Biochemist: What is the target, and where does the binder sit?

Structural biologist: It is a bacterial carnitinyl-CoA dehydratase. The site comprises an exposed strand edge near the N-terminus and the neighbouring helices. Structures and binding outcomes here are all computed, not measured.

Biochemist: The target sequence is: MICAVNGIACGGGFEIMLGCDIIVAEEHATFALPEINVGVLPDCGVVKLRRRVPYHVAVEMMMTGRWMDVEEAKHWGLVNHIVPKGQGLTNAREIVEKLAAGPPLLYPAIKQVLRMTEMAPENEAFAVHDACSSVETVNRSEDMKEGAKAFAEKREPIWKGK

The starting minibinder is: GRRRRAIQYIIVAGADEALRASIEDRVKNDERQRVHFIDDDDEDADEKIEAIAAEAEAEDDDGHGNVMFIEV

A model of the two together, with the target as the first chain:
Amino acid sequence: MICAVNGIACGGGFEIMLGCDIIVAEEHATFALPEINVGVLPDCGVVKLRRRVPYHVAVEMMMTGRWMDVEEAKHWGLVNHIVPKGQGLTNAREIVEKLAAGPPLLYPAIKQVLRMTEMAPENEAFAVHDACSSVETVNRSEDMKEGAKAFAEKREPIWKGK
Amino acid sequence: GRRRRAIQYIIVAGADEALRASIEDRVKNDERQRVHFIDDDDEDADEKIEAIAAEAEAEDDDGHGNVMFIEV
Repeated sequence: MICAVNGIACGGGFEIMLGCDIIVAEEHATFALPEINVGVLPDCGVVKLRRRVPYHVAVEMMMTGRWMDVEEAKHWGLVNHIVPKGQGLTNAREIVEKLAAGPPLLYPAIKQVLRMTEMAPENEAFAVHDACSSVETVNRSEDMKEGAKAFAEKREPIWKGK
Repeated sequence: GRRRRAIQYIIVAGADEALRASIEDRVKNDERQRVHFIDDDDEDADEKIEAIAAEAEAEDDDGHGNVMFIEV
């Protein structure tokens, strides 16, 4: 999922953003998980934010309800790109178009491996990678052969999704 | 403050039924979050996005609007 934020991402909206893969934010964007101010525990925010930013940053945001600006979000790697006001959607669509032109079996496989190995020790993670169903699908695909062939022939590959 | 009262519009393109339900559940108790779903094959997607953005500008006290766009 590719996300563009043109202003505010807070509460449930911030939690939805934390579930996205690549995040583009406009230069005036701000982020918060302010549920402490109304005495509510964030549902998935408590779980996800700590995995996206350092522990002390996540705890401060959740316990004080403070807002984070876009420069800080970029510094922690919470957002991938900062863009000028009004350019969020355009830049996000350029990323979508680039991915849409790529090998369609690879993207689910990358995401499955990332999800399945997140908490695995490295010595076990390679076995988890090899056991992922999407990895097997990629390894037996026509597209994997096409990719290698197109590279050797110095041409653009033709992806068929199989 | 002004941020506490701001309405956030969330436009989600290409979500299946399960993801739509998950997103709706996330925001169901917060009237300041407004979610709009757009189908993959919607020929009017750009017009709908522009209309939602215009509504967001009209609803924002600062006149800028707060929109999050998500492509699945």

How do they meet?

Structural biologist: The binder's third strand pairs with the backbone of target I2, A4 and N6. Its first helix faces target G12, E15 and I16.

Biochemist: Is a variant with L to Y at position 19, R to K at 26, I to E at 49 and V to I at 67 worse at binding than the start?

Structural biologist: Yes, it is predicted to be far worse. Binder K26 keeps the salt bridges to target E15 and D43 but loses arginine's packing on G12 and C44. Binder E49 replaces D46 as the partner of target R93, so ion pairing probably gains little.

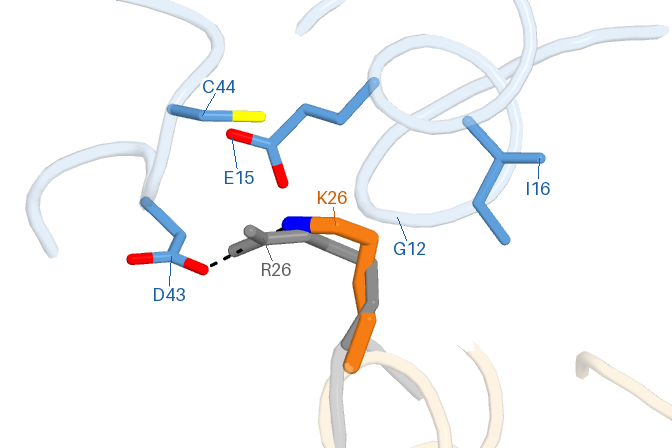
R to K at position 26 near target G12, E15, D43 and C44, with the old side chain gray, the new one orange and target residues blue. Dashes in these pictures mark polar contacts in a single prediction; the description keeps to bonds found in a majority of the models.

Biochemist: Are Q to H at position 8 and F to I at 69 likely to make it stickier?

Structural biologist: No, likely far less sticky, with no reliable pose predicted. Binder Q8 originally hydrogen-bonds to the backbone of target I8 and C10, and binder F69 rests on target L89. Either replacement could be responsible.

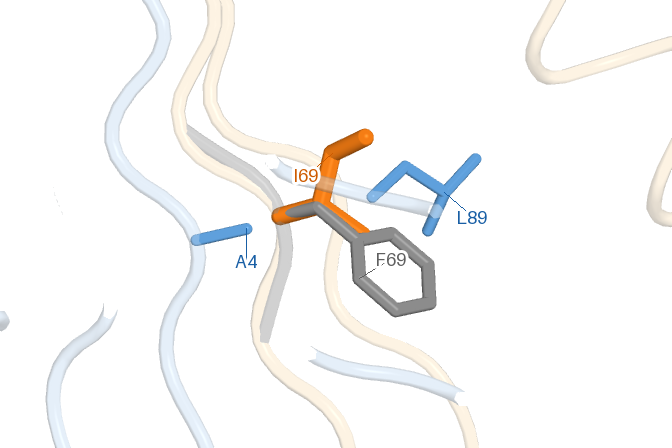
F to I at position 69, with target A4 and L89.

Biochemist: Imagine Q to F at position 8, R to G at 26, E to V at 71 and V to L at 72. How would affinity compare?

Structural biologist: Predicted affinity is far lower, again without a dependable pose. Phenylalanine cannot make binder Q8's hydrogen bonds, while glycine removes R26's salt bridges and may loosen the helix.

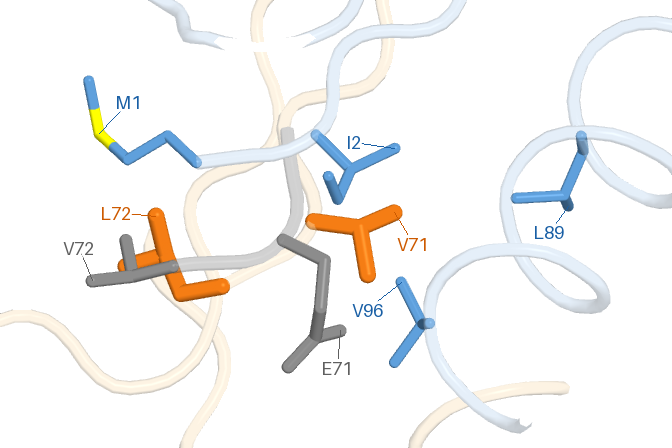
E to V at position 71 and V to L at 72, overlaid on the earlier pose, with target M1, I2, L89 and V96.

Biochemist: Is the variant with Q to R at position 33 and F to L at 69 worse?

Structural biologist: Yes, far worse in prediction, and its placement is uncertain. It alters both the glutamine bonded to target C10's backbone and the ring on target L89, so I cannot separate the effects.

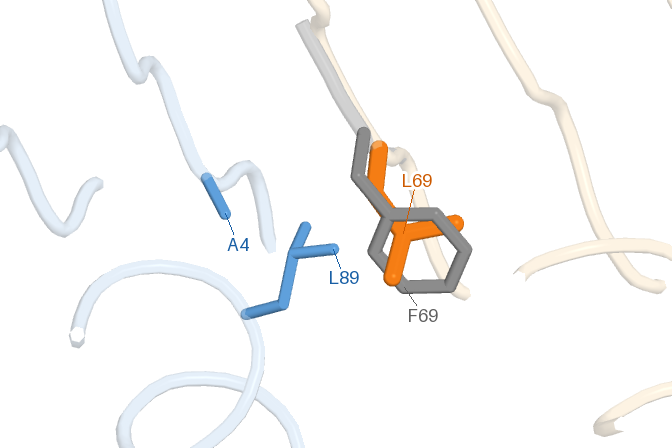
F to L at position 69, with target A4 and L89.

Biochemist: Would R to A at position 26 and V to I at 27 make it stickier?

Structural biologist: No, likely less sticky in the model. Binder A26 only grazes target I16, giving up arginine's packing and salt bridges. Binder I27 reaches target G12, apparently too little compensation.

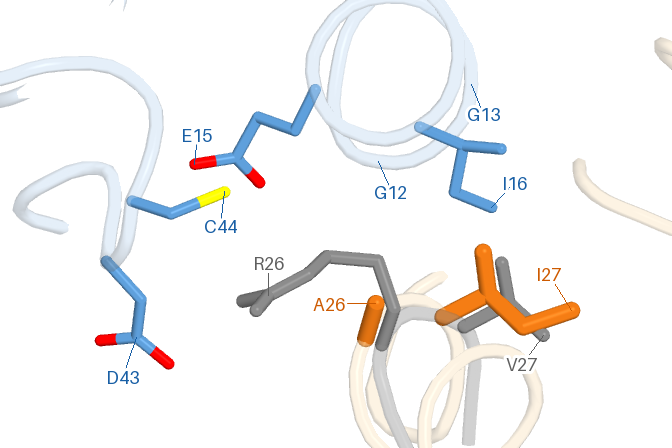
R to A at position 26 and V to I at 27, with target G12, E15, I16 and D43.

Biochemist: How does affinity compare with Q to V at position 33, E to A at 47, F to Y at 69 and E to F at 71?

Structural biologist: It is predicted to be higher, and this variant becomes the incumbent. Beyond its backbone pairing, binder E71 lay only against target V96, whereas F71 covers L89, A92, R93 and V96. A ring plausibly suits that largely nonpolar helix face better than a carboxylate. Binder Y69 adds packing on target A4, V33 trades a hydrogen bond for packing on target G12, and A47 makes no lasting contact. No substitution earns the credit alone.

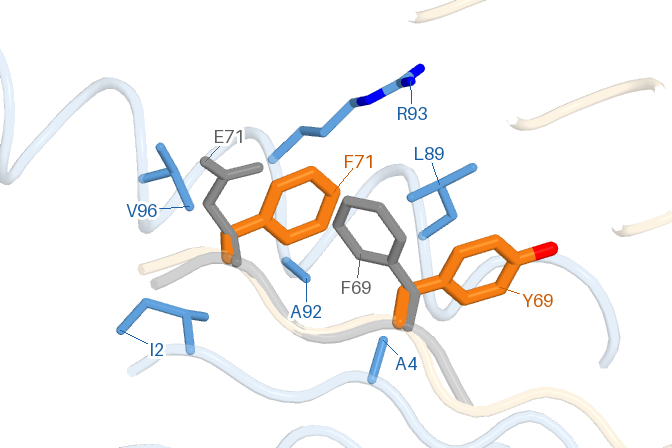
E to F at position 71 and F to Y at 69, with target A4, L89, A92, R93 and V96.

Biochemist: Is V to T at position 27, with D to H at 30, Y to S at 69 and V to M at 72, worse than the incumbent?

Structural biologist: Yes, it is computed to be far worse. Binder S69 keeps the strand pairing but no longer packs on target A4 or L89. Binder T27 loses contact with target G12, and H30 loses aspartate's hydrogen bond to that glycine's backbone.

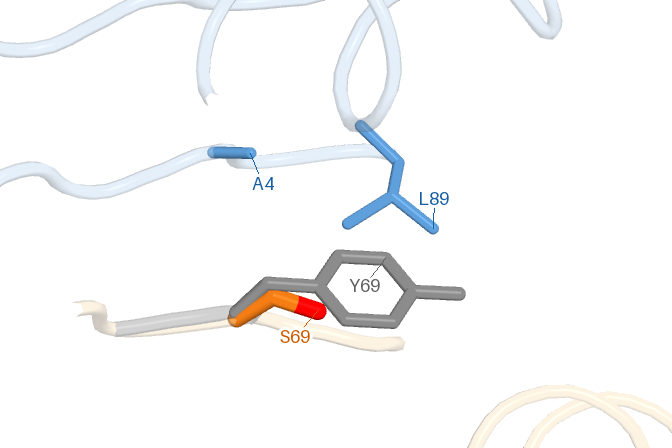
Y to S at position 69, with target A4 and L89.

Biochemist: Do I to F at position 10, I to Y at 23, M to F at 68 and F to M at 71 make it stickier?

Structural biologist: No, it is expected to be much less sticky. Binder M71 touches the same residues as the ring did, and F10 and Y23 still meet target I16. Binder F68, however, leaves target C3 and M17 for I8 and A9, perhaps fitting less well than flexible methionine.

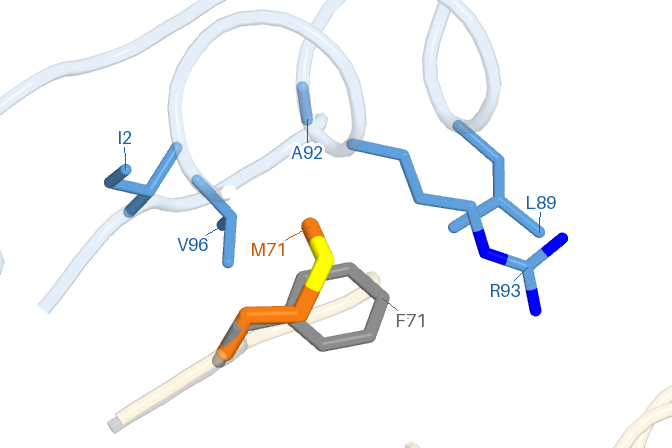
F to M at position 71, with target L89, A92, R93 and V96.

Biochemist: Picture R to I at position 2, D to E at 46, V to N at 67 and Y to L at 69. What happens to affinity?

Structural biologist: Predicted affinity falls. Binder L69 retains target L89 but loses packing on A4, and binder I2 loses arginine's contact with target W67. Binder N67 hydrogen-bonds to target N6 without valine's packing, while E46 preserves the salt bridge to target R93.

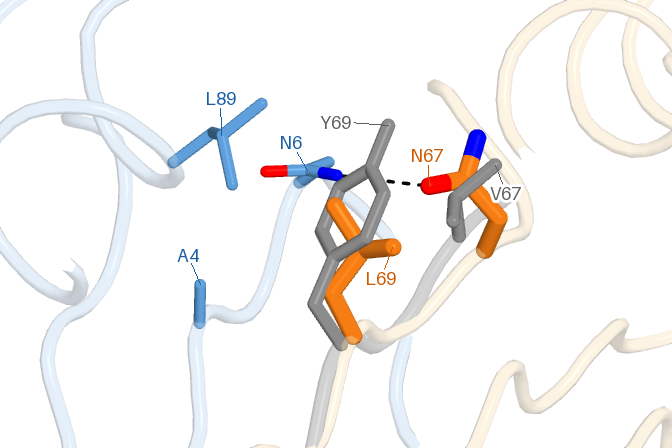
Y to L at position 69 and V to N at 67, with target A4, N6 and L89.

Biochemist: Is the variant with R to D at position 5, R to I at 26, H to F at 36 and H to E at 64 worse?

Structural biologist: No, it is predicted to be better and becomes the incumbent. Binder R26 shows no salt bridges in the preceding incumbent, just packing on target I16 and C44. Isoleucine keeps that and adds E15, so nonpolar bulk may suffice. Binder D5 and F36 have no steady target partners, and E64 keeps a backbone hydrogen bond to target H28.

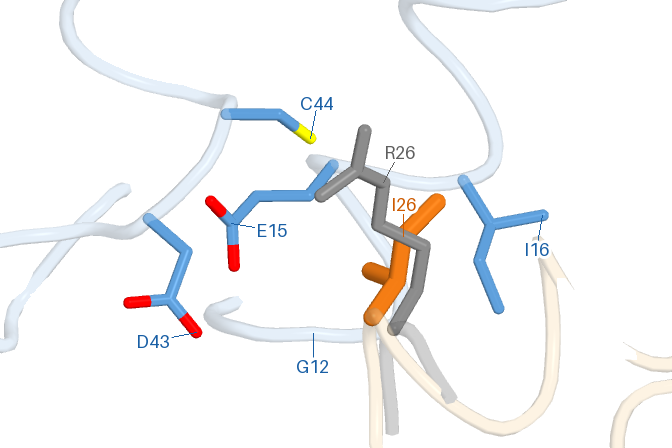
R to I at position 26, with target E15, I16 and C44.

Biochemist: Are R to F at position 4, Q to N at 8, D to Q at 30 and M to K at 68 likely to make it stickier?

Structural biologist: No, likely less sticky by prediction. Binder K68 loses target M17 and brings a charge among nonpolar C3, V5 and A9, probably a cost. The shorter binder N8 loses packing on target I8, A9 and C10. Binder Q30 gains hydrogen bonds to target E15 and D43, without rescuing the variant.

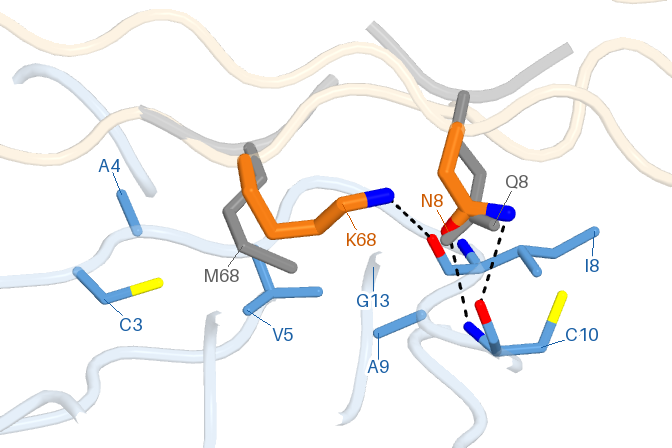
M to K at position 68 and Q to N at 8, with target C3, V5, I8, A9 and C10.

Biochemist: Suppose only R to H at position 2 and A to E at 53. How would affinity compare?

Structural biologist: Modelled affinity is higher, so both carry forward. Binder H2 merely brushes target I8 and H28, and E53 brushes L89, which explains little. The gain may be indirect: binder R4 now packs on target W67 and E64 pairs with target K85, although some backbone hydrogen bonds disappear.

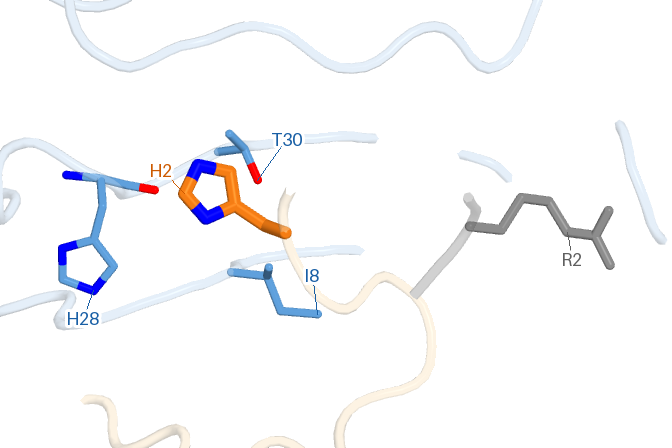
R to H at position 2, with the earlier binder overlaid on the variant's pose, near target I8, H28 and T30.

Biochemist: Is R to A at position 4 with G to P at 65 worse?

Structural biologist: Yes, it is predicted to be worse. Binder A4 hardly reaches target W67, where arginine packed. Binder P65 skims target N6 as glycine did, though proline could constrain the loop.

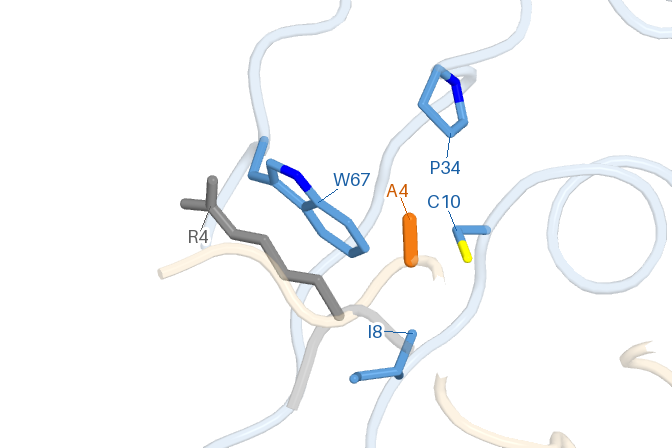
R to A at position 4, with target C10, P34 and W67.

Biochemist: Is R to A at position 4 with D to S at 16 stickier?

Structural biologist: No, it is expected to be less sticky. Binder position 16 makes no stable contact either way. Packing on target W67 fades again, making the shared alanine the likelier cause.

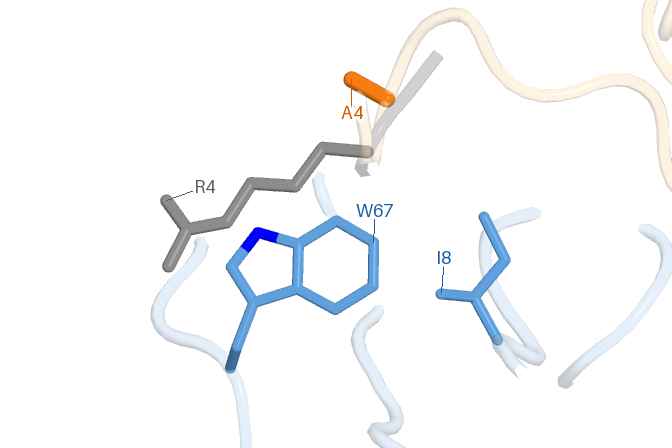
R to A at position 4, with target I8 and W67.

Biochemist: Imagine R to M at position 4, I to M at 23, V to I at 35 and F to L at 71. Where does affinity land?

Structural biologist: Predicted affinity is roughly unchanged, and the incumbent stays. Binder L71 covers the same helix face, so a ring seems dispensable there. Binder M4 shifts to target P34 and N37 while binder H2 takes over target W67, and M23 adds target M1.

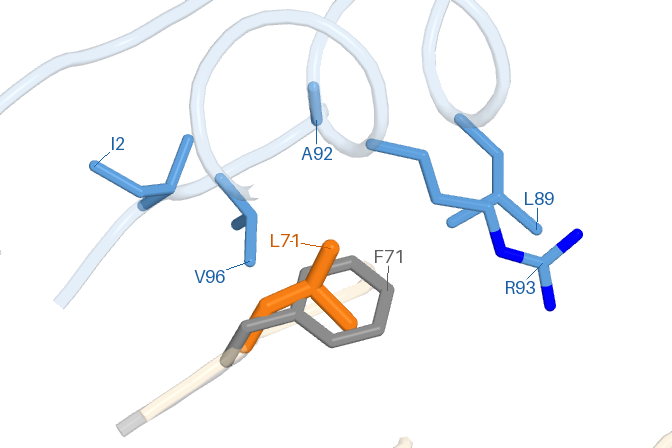
F to L at position 71, with target L89, A92, R93 and V96.

Biochemist: Is the variant with I to H at position 26 and V to M at 35 worse?

Structural biologist: Yes, the prediction is worse. Binder H26 hydrogen-bonds to target E15 and D43, but both it and binder I23 lose target I16, while position 35 remains marginal. The polar gains seem not to repay the lost packing.

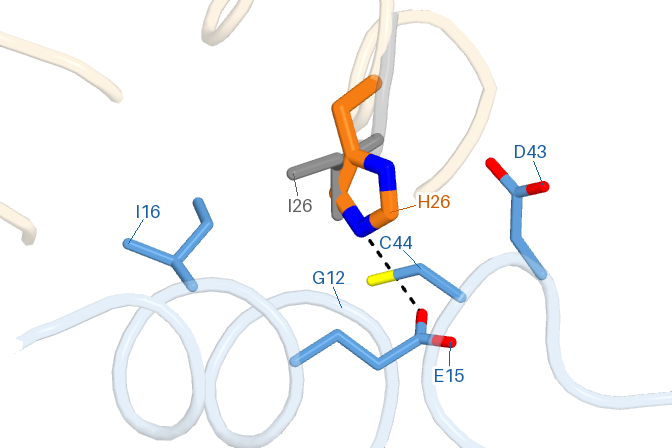
I to H at position 26, with target E15, I16, D43 and C44.

Biochemist: Would V to Q at position 27 and E to Y at 64 make it stickier?

Structural biologist: No, likely less sticky as modelled. Binder Q27 abandons valine's packing on target G12 and I16. Binder Y64 packs on target N6, H28 and K85 and hydrogen-bonds to E26 and G86, but forfeits the K85 salt bridge.

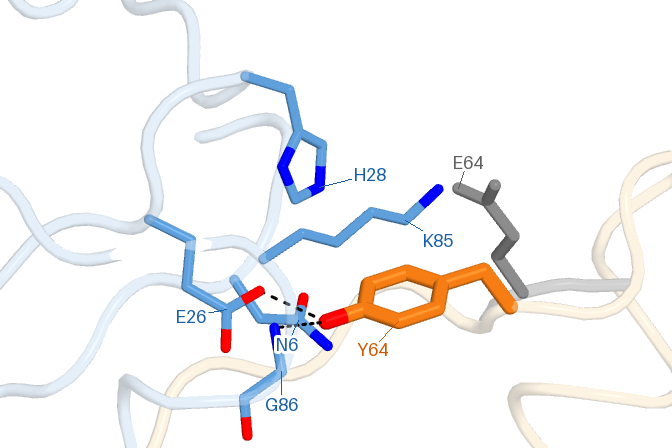
E to Y at position 64, with target N6, E26, H28, K85 and G86.

Biochemist: Consider R to Q at position 4, D to L at 30, V to L at 67 and F to M at 71. How would affinity compare?

Structural biologist: It is predicted to be far lower. Binder Q4 leaves target W67, L30 cannot make aspartate's hydrogen bond to target G12, and binder Q8 loses its hold on target C10. Binder L67 and M71 preserve the strand pairing.

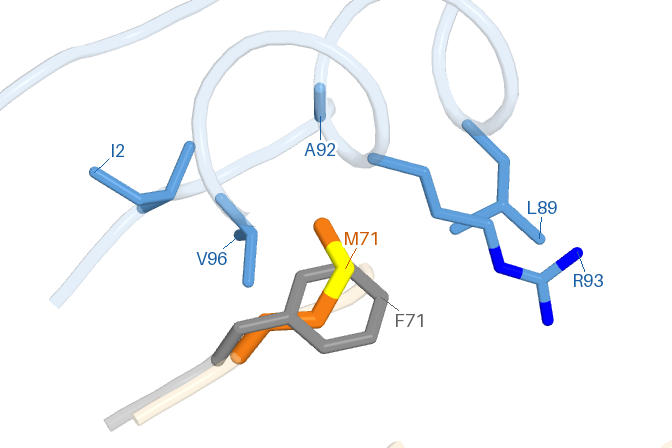
F to M at position 71, with target L89, A92, R93 and V96.

Biochemist: Which design is best overall?

Structural biologist: The incumbent that gained H2 and E53, predicted to bind far better than the start, with a confidently modelled interface. It also carries D5, I26, V33, F36, A47, E64, Y69 and F71.

Its sequence is: GHRRDAIQYIIVAGADEALRASIEDIVKNDERVRVFFIDDDDEDADAKIEAIEAEAEAEDDDGEGNVMYIFV

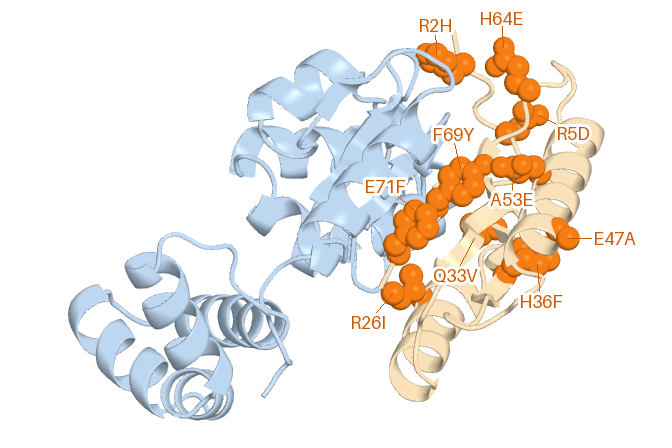
The final complex, with the target pale blue, the binder pale orange and side chains that differ from the start as orange spheres.

Biochemist: What does this target want from a binder?

Structural biologist: The predictions favor backbone pairing from binder positions 67, 69 and 71 to target N6, A4 and I2, supported by nonpolar side chains. That means methionine at 68 against target C3, V5 and M17, an aromatic at 69 over A4 and L89, and phenylalanine or perhaps leucine at 71 against L89, R93 and V96. They also favor binder I26 and V27 around target I16, binder Q8 and D30 bonding to the backbone of target C10 and G12, a long side chain reaching target W67, and possibly binder E64 beside target K85.

Since substitutions came in groups, individual assignments are inferences. Still, the predictions argue against shrinking binder positions 4, 26 or 69 to tiny side chains, placing a charge at 68, or trading nonpolar packing for extra hydrogen bonds.